The target was a bacterial protein containing a DUF985 domain. The site addressed here combined strands, loops and short helical stretches, with proline and phenylalanine rings lying among charged and polar residues. The binder was a nanobody (VHH).

Target sequence: MTHSRALELIRLLDLRPHPEGGYFAEIFRSPGIVRVPGKTDDRSALTGIYFLLTADGCSRWHRVASDEIWHYYEGAALELFWVEPGGETCNRCRVGEVGETTRPVAVVPAGSWQAARTTGDYTLVGCTVAPGFEFSDFQMLKQDPKAAQQISARFPELSMLL

Starting nanobody sequence: EVQLVESGGGVVQPGGSLRLSCAASGFTLNGGLISWVRQAPGKGPEWVSSIFAPADVTMYADSVKGRFTISRDNSKNTLYLQMNSLRPEDTALYYCAKDGHYGRKFERSSQGTLVTVSS

All structures and binding outcomes described here were computed rather than measured. Residues are numbered sequentially along each chain, without an antibody numbering scheme.

In the starting model, the nanobody's Trp47, Val57 and Met59 lay along the target's Arg16 to Pro19 stretch, while its Leu33, Phe52 and Tyr102 gathered around target Phe135. Each candidate was made from the best design so far and compared with it.

## Candidate 1: Leu33Tyr

Leu33, in the nanobody's first binding loop (CDR1), rested against target Phe135. The predicted consequence of Leu33Tyr was weakened binding, and leucine was kept. Tyrosine still touched Phe135 and also reached target Pro19, so lost contact did not explain the result. Its larger, more rigid side chain may have fitted poorly between these rings.

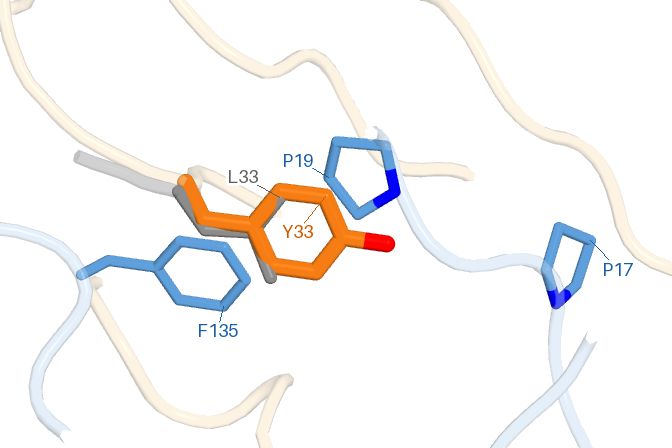
Leu33Tyr beside target Pro17, Pro19 and Phe135, with the old side chain in gray, the new one in orange and target residues in blue. Only one of the repeated predictions is pictured each time, with dashes for its possible hydrogen bonds; the discussion ignores those that don't recur across predictions.

## Candidate 2: Val57Trp

Val57Trp enlarged a residue in the second binding loop (CDR2) that touched target Pro19 and Met140. Once it was in the sequence, predicted affinity was lower, and the change was dropped. Tryptophan lay along target Pro17, His18 and Pro19 but no longer reached Met140. Binder Phe52 also lost Met140, while binder Pro54 and Met59 lost target Gln143 and His18, respectively. The bulky ring probably unsettled its neighbors.

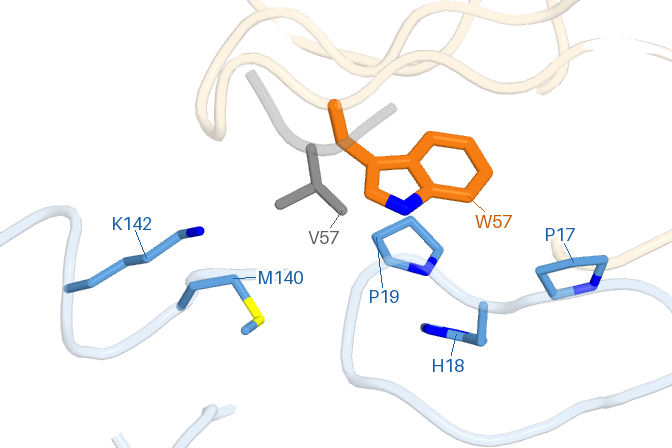
Val57Trp with target Pro17, His18, Pro19, Met140 and Lys142.

## Candidate 3: Leu33Asn

Leu33Asn replaced the leucine lying against target Phe135 with a polar residue of similar shape. The predicted effect was that binding got much weaker, so leucine stayed. The variant could not be placed reliably on the target, leaving its contacts unknown. A plausible reason was that burying an amide against a hydrophobic ring costs hydrogen bonds to water without replacing them.

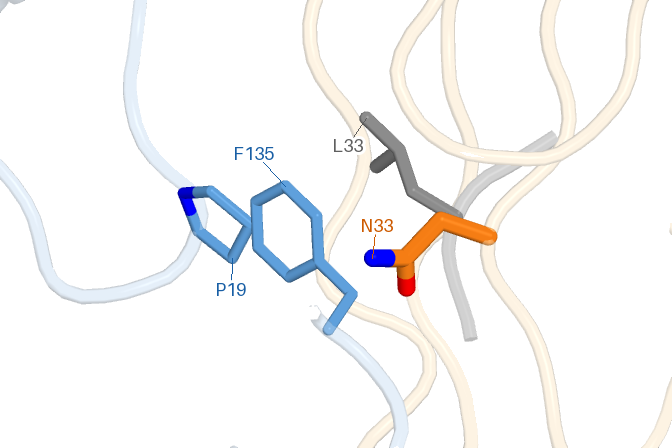
Leu33Asn laid onto the earlier design's pose, with target Pro19 and Phe135.

## Candidate 4: Asp99Phe

Asp99, in the third binding loop (CDR3), sat close to target Glu134, another negative charge. Asp99Phe exchanged it for an uncharged ring. The computed consequence was weakened binding, and aspartate was retained. The like-charge pairing was gone, but phenylalanine found no lasting partner on the target. Aspartate may have helped shape the loop, although the contacts did not establish this.

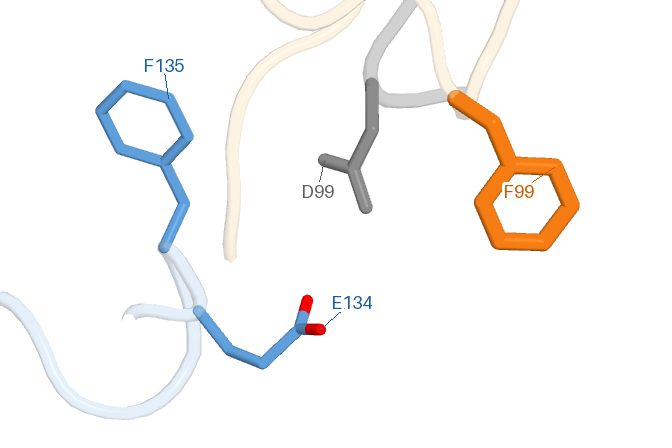
Asp99Phe with target Glu134 and Phe135.

## Candidate 5: Arg104Ser

Arg104 in CDR3 only grazed target Arg29. With Arg104Ser in the sequence, predicted affinity was about the same, and the change was not adopted. Serine made no consistent target contact, while binder Leu33 gained one with target Pro19. The arginine apparently contributed little in either direction.

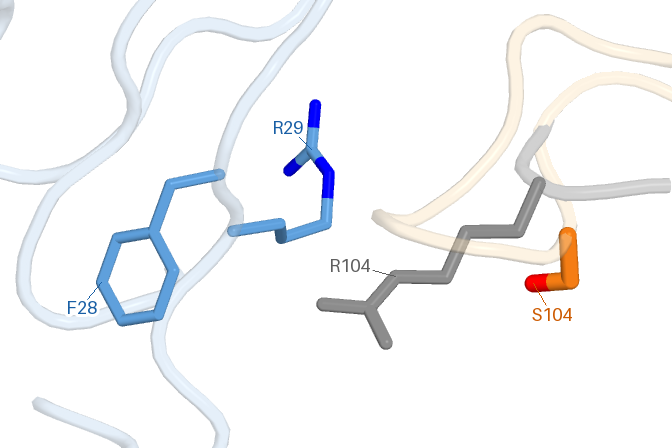
Arg104Ser with target Phe28 and Arg29.

## Candidate 6: Gly32Ala

Gly32Ala added a methyl group to a CDR1 residue that lightly brushed target Phe135. The predicted effect was that binding got stronger, and this became the best design so far.

Alanine itself had no persistent contact with the target. In CDR2, however, the backbone of Ala55 gained a hydrogen bond to target Lys142, while Pro54 drew back from target Gln143. The benefit was therefore probably indirect. Alanine permits fewer backbone conformations than glycine and may have altered how the neighboring loops settled.

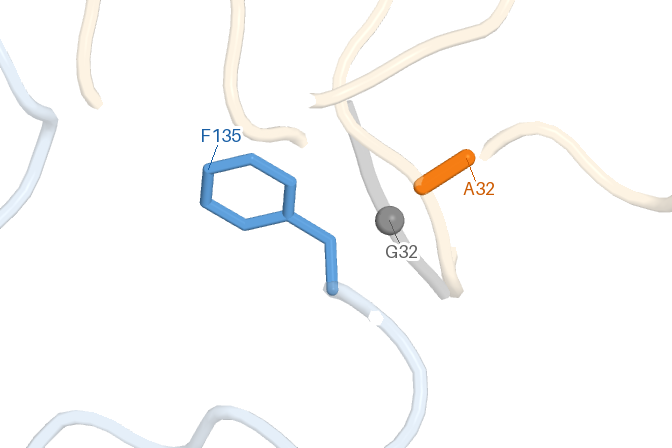
Gly32Ala with target Phe135.

## Candidate 7: Gly31Asp

In the design now carrying Ala32, binder Gly31 skimmed target Phe135 and Ser136. The predicted consequence of Gly31Asp was roughly preserved binding, and glycine stayed. Aspartate touched the same residues just as faintly, suggesting that its charge found neither a partner nor an obstacle.

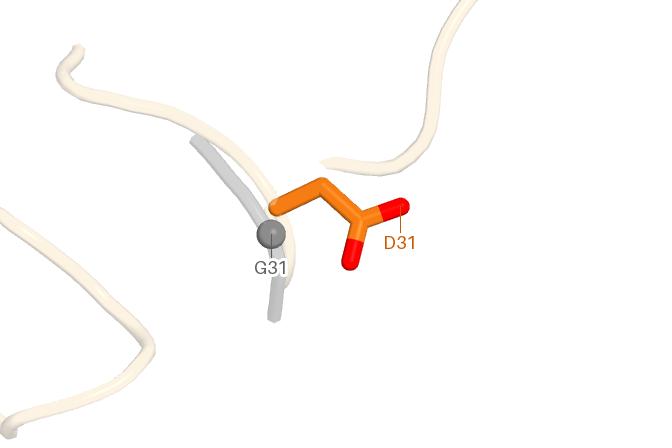
Gly31Asp, with no target residue close enough to be drawn.

## Candidate 8: His101Glu

In the best design so far, His101 of CDR3 hydrogen-bonded to target Glu26 and leaned on both Glu26 and Arg29. Once His101Glu was in the sequence, computed affinity was essentially unchanged, and histidine was kept. Glutamate held no regular contact with the target, which suggested that this design could manage without the histidine's interactions.

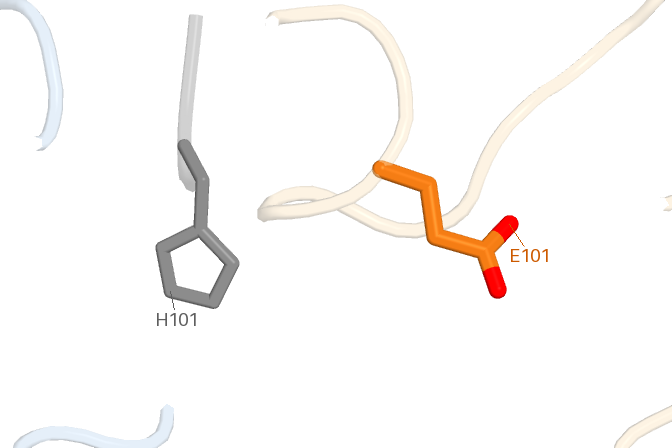
His101Glu, with the old binder laid onto the new pose and no target residue near enough to be drawn.

## Candidate 9: Val57Trp

Val57Trp was tried again, now alongside Ala32, in a design where the valine touched only target Pro19. The predicted effect was that binding got neither appreciably stronger nor weaker, so valine remained.

Tryptophan again covered target Pro17, His18 and Pro19. Binder Leu33 gained target Phe24, but binder Ala55 lost target Gln143, and binder Met59 lost His18 and Pro19. The ring seemed mainly to trade contacts with its neighbors. This time valine had no Met140 contact to surrender, which may have softened the cost.

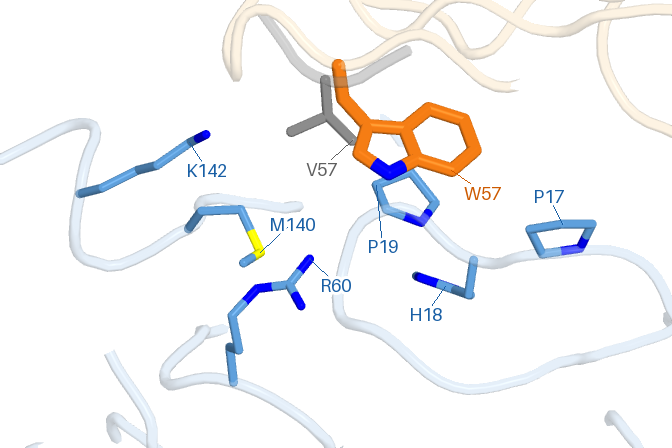
Val57Trp with target Pro17, His18, Pro19, Arg60, Met140 and Lys142.

## Candidate 10: Gly31Ala

Gly31Ala placed a methyl group where the binder's glycine just reached target Phe135 and Ser136. The modelled consequence was largely preserved binding, and the change was set aside. Alanine kept the same marginal contacts. As with aspartate, the side chain was probably too peripheral to matter.

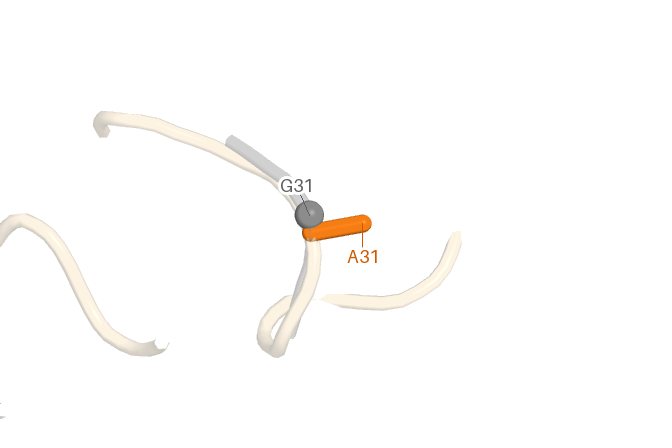
Gly31Ala, with no target residue within drawing distance.

## Candidate 11: His101Tyr

His101Tyr put a larger aromatic ring in place of the histidine that engaged target Glu26 and Arg29. With it in the sequence, predicted affinity stayed about level, and the change was not carried forward. Tyrosine rested against target Arg16 instead, perhaps making up for the interactions it had given up.

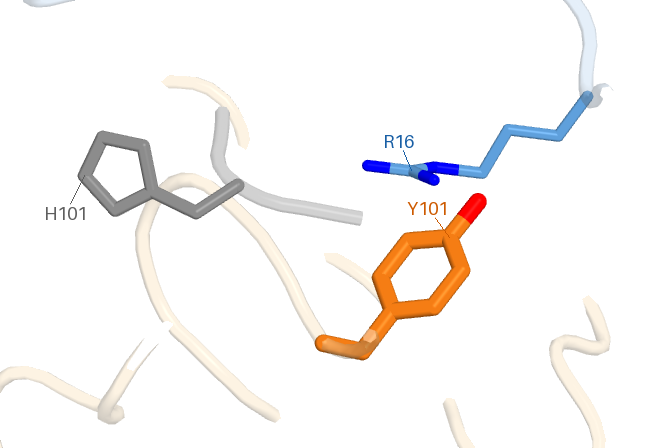
His101Tyr with target Arg16, the old binder laid onto the new pose.

## Candidate 12: His101Gly

His101Gly removed altogether the side chain that met target Glu26 and Arg29. The expected effect was that binding got neither stronger nor weaker, and histidine again stayed. Glycine only brushed those residues, supporting the inference that this design did not depend on a particular side chain at position 101.

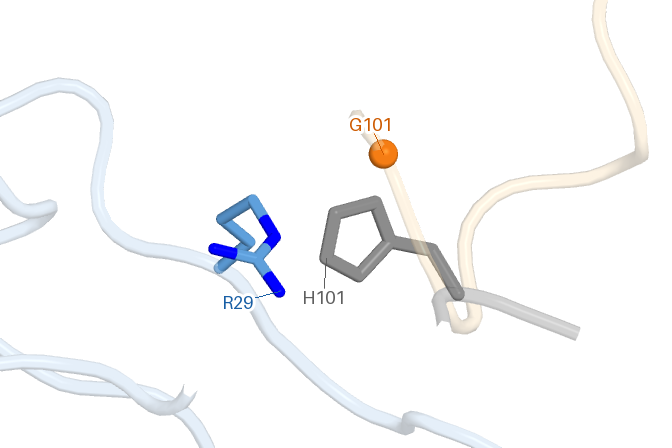
His101Gly with target Arg29, the old binder laid onto the new pose.

## Candidate 13: Pro54Lys

Pro54 in CDR2 made only glancing contact with target Gln143. The predicted consequence of Pro54Lys was greatly strengthened binding. The candidate, carrying both Ala32 and Lys54, became the best design so far.

Lysine hydrogen-bonded to the backbone of target Ser136 and Phe138, and the nanobody shifted on the site. Binder Leu33 gained target Pro19 and Phe24, and the backbone of binder Gly100 bonded to target Arg16. In exchange, binder Trp47 left Arg16 and binder Tyr102 left Phe24.

Lysine's long side chain ends in an amino group well suited to backbone carbonyl oxygens, and it probably anchored the new arrangement. Removing proline may also have freed the loop, an effect this candidate could not separate from the new bonds.

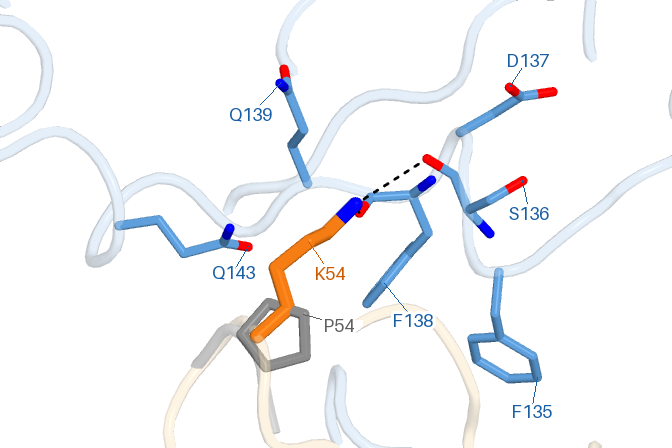
Pro54Lys with target Phe135, Ser136, Asp137, Phe138, Gln139 and Gln143.

## Candidate 14: Leu33Val

Binder Leu33 now nestled among target Pro19, Phe24 and Phe135. Once Leu33Val was in the sequence, predicted affinity was much lower, and leucine was retained.

Valine reached only Phe135. Binder Trp47 regained target Arg16, but hydrogen bonds were lost from the backbone of binder Tyr102 to Arg16, and from binder Lys105 to the backbone of target Ile27. Together with tyrosine and asparagine, this suggested that the position needed both leucine's hydrophobicity and its particular size.

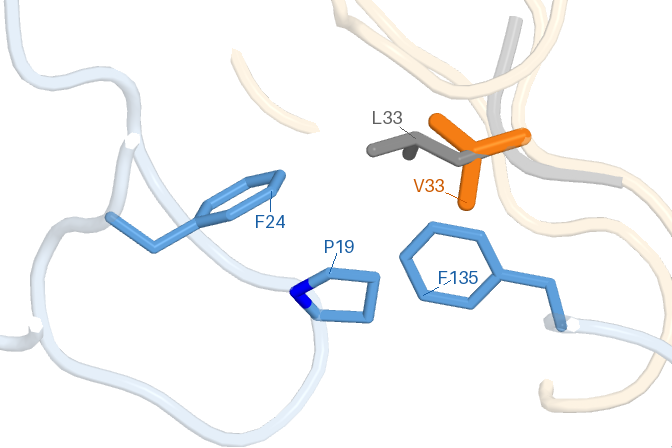
Leu33Val with target Pro19, Phe24 and Phe135.

## Candidate 15: Lys105Asp

Lys105Asp reversed the charge of a CDR3 residue that hydrogen-bonded to the backbone of target Glu26 and Ile27. The computed effect was that binding stayed much as it was, and lysine was kept. Aspartate had no stable target contact. The lysine's bonds may have been worth little more than the bonds to water they replaced.

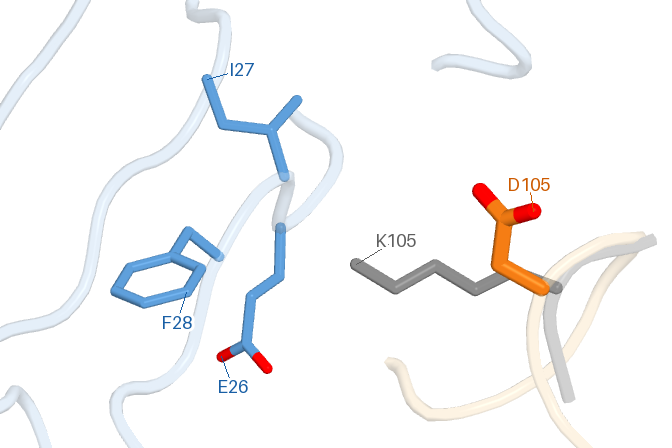
Lys105Asp with target Glu26, Ile27 and Phe28.

## Candidate 16: His101Gly

His101Gly was repeated in the design carrying Lys54, where the histidine hydrogen-bonded to target Glu26. The predicted consequence was sharply weakened binding, and the change was rejected.

Glycine scarcely reached target Glu26 and Arg29. Binder Gly100 and Tyr102 lost their backbone hydrogen bonds to target Arg16, and Tyr102 no longer lay against it. New contacts with Arg16 from binder Trp47 and Phe106 evidently did not compensate. Since the same change had been tolerated before Pro54Lys, histidine probably helped hold CDR3 in place specifically in the shifted arrangement.

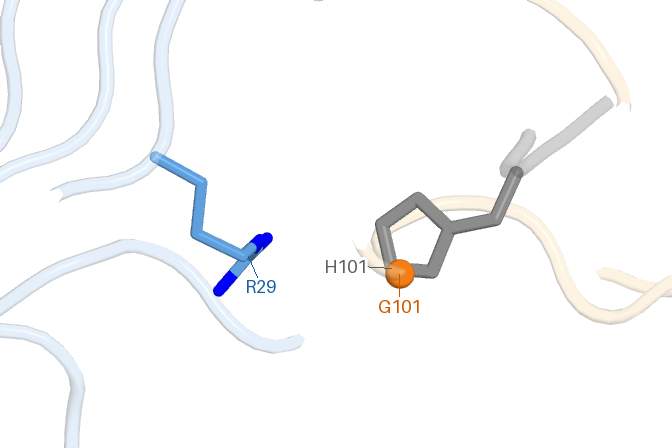
His101Gly beside target Arg29, with the old binder superimposed on the new pose.

## Candidate 17: His101Ser

His101Ser substituted a small polar side chain for the histidine bonded to target Glu26. With it in the sequence, predicted affinity was far lower, so histidine remained. Serine merely grazed target Arg16. Binder Tyr102 lost its backbone bond to Arg16, and binder Lys105 its bond to the backbone of target Ile27. Serine was presumably too short to reach Glu26 and brace the loop in this pose.

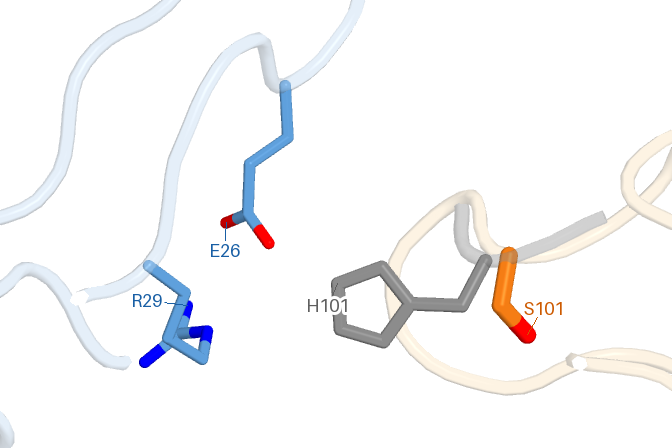
His101Ser with target Glu26 and Arg29.

## The resulting design

The best design overall was candidate 13, which carried Gly32Ala/Pro54Lys. It was predicted to bind far more strongly than the starting nanobody, and its interface was modelled with confidence.

Final sequence: EVQLVESGGGVVQPGGSLRLSCAASGFTLNGALISWVRQAPGKGPEWVSSIFAKADVTMYADSVKGRFTISRDNSKNTLYLQMNSLRPEDTALYYCAKDGHYGRKFERSSQGTLVTVSS

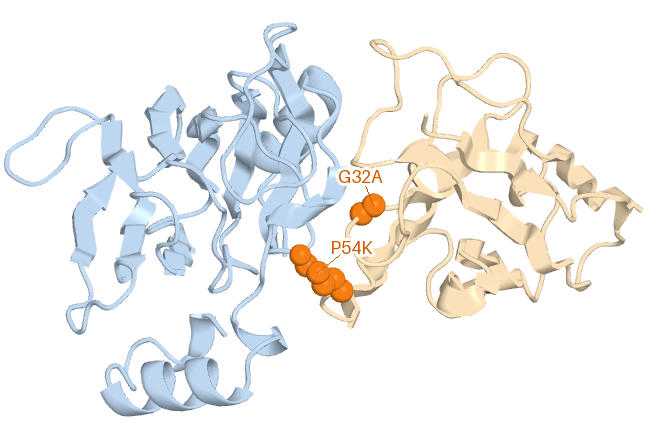
The whole final complex, with the target in pale blue, the binder in pale orange and the side chains of Gly32Ala/Pro54Lys as orange spheres.

The predictions favored a hydrophobic center flanked by hydrogen bonds. At the center, binder Leu33 met target Pro19, Phe24 and Phe135, and it outperformed larger, shorter and polar replacements. Binder Trp47, Phe52, Val57 and Met59 extended this surface over target Pro17 to Pro19, Phe135 and Phe138, although of these only Val57 was varied.

On one flank, the models favored a long hydrogen-bond donor at binder position 54, where lysine reached the backbone of target Ser136 and Phe138. Alanine was preferred to glycine at position 32, probably for loop shape. On the other flank, once Lys54 was present, they favored His101 bonded to target Glu26, with the adjacent binder backbone holding target Arg16. Binder positions 31, 104 and 105 tolerated the changes tried without gaining from them.

The predictions argued against replacing Leu33 or exchanging Asp99 for phenylalanine, despite the nearby like charge, and they offered no reward for tryptophan at position 57. They also strongly disfavored a small residue at position 101 alongside Lys54, even though that position had seemed permissive in the earlier pose.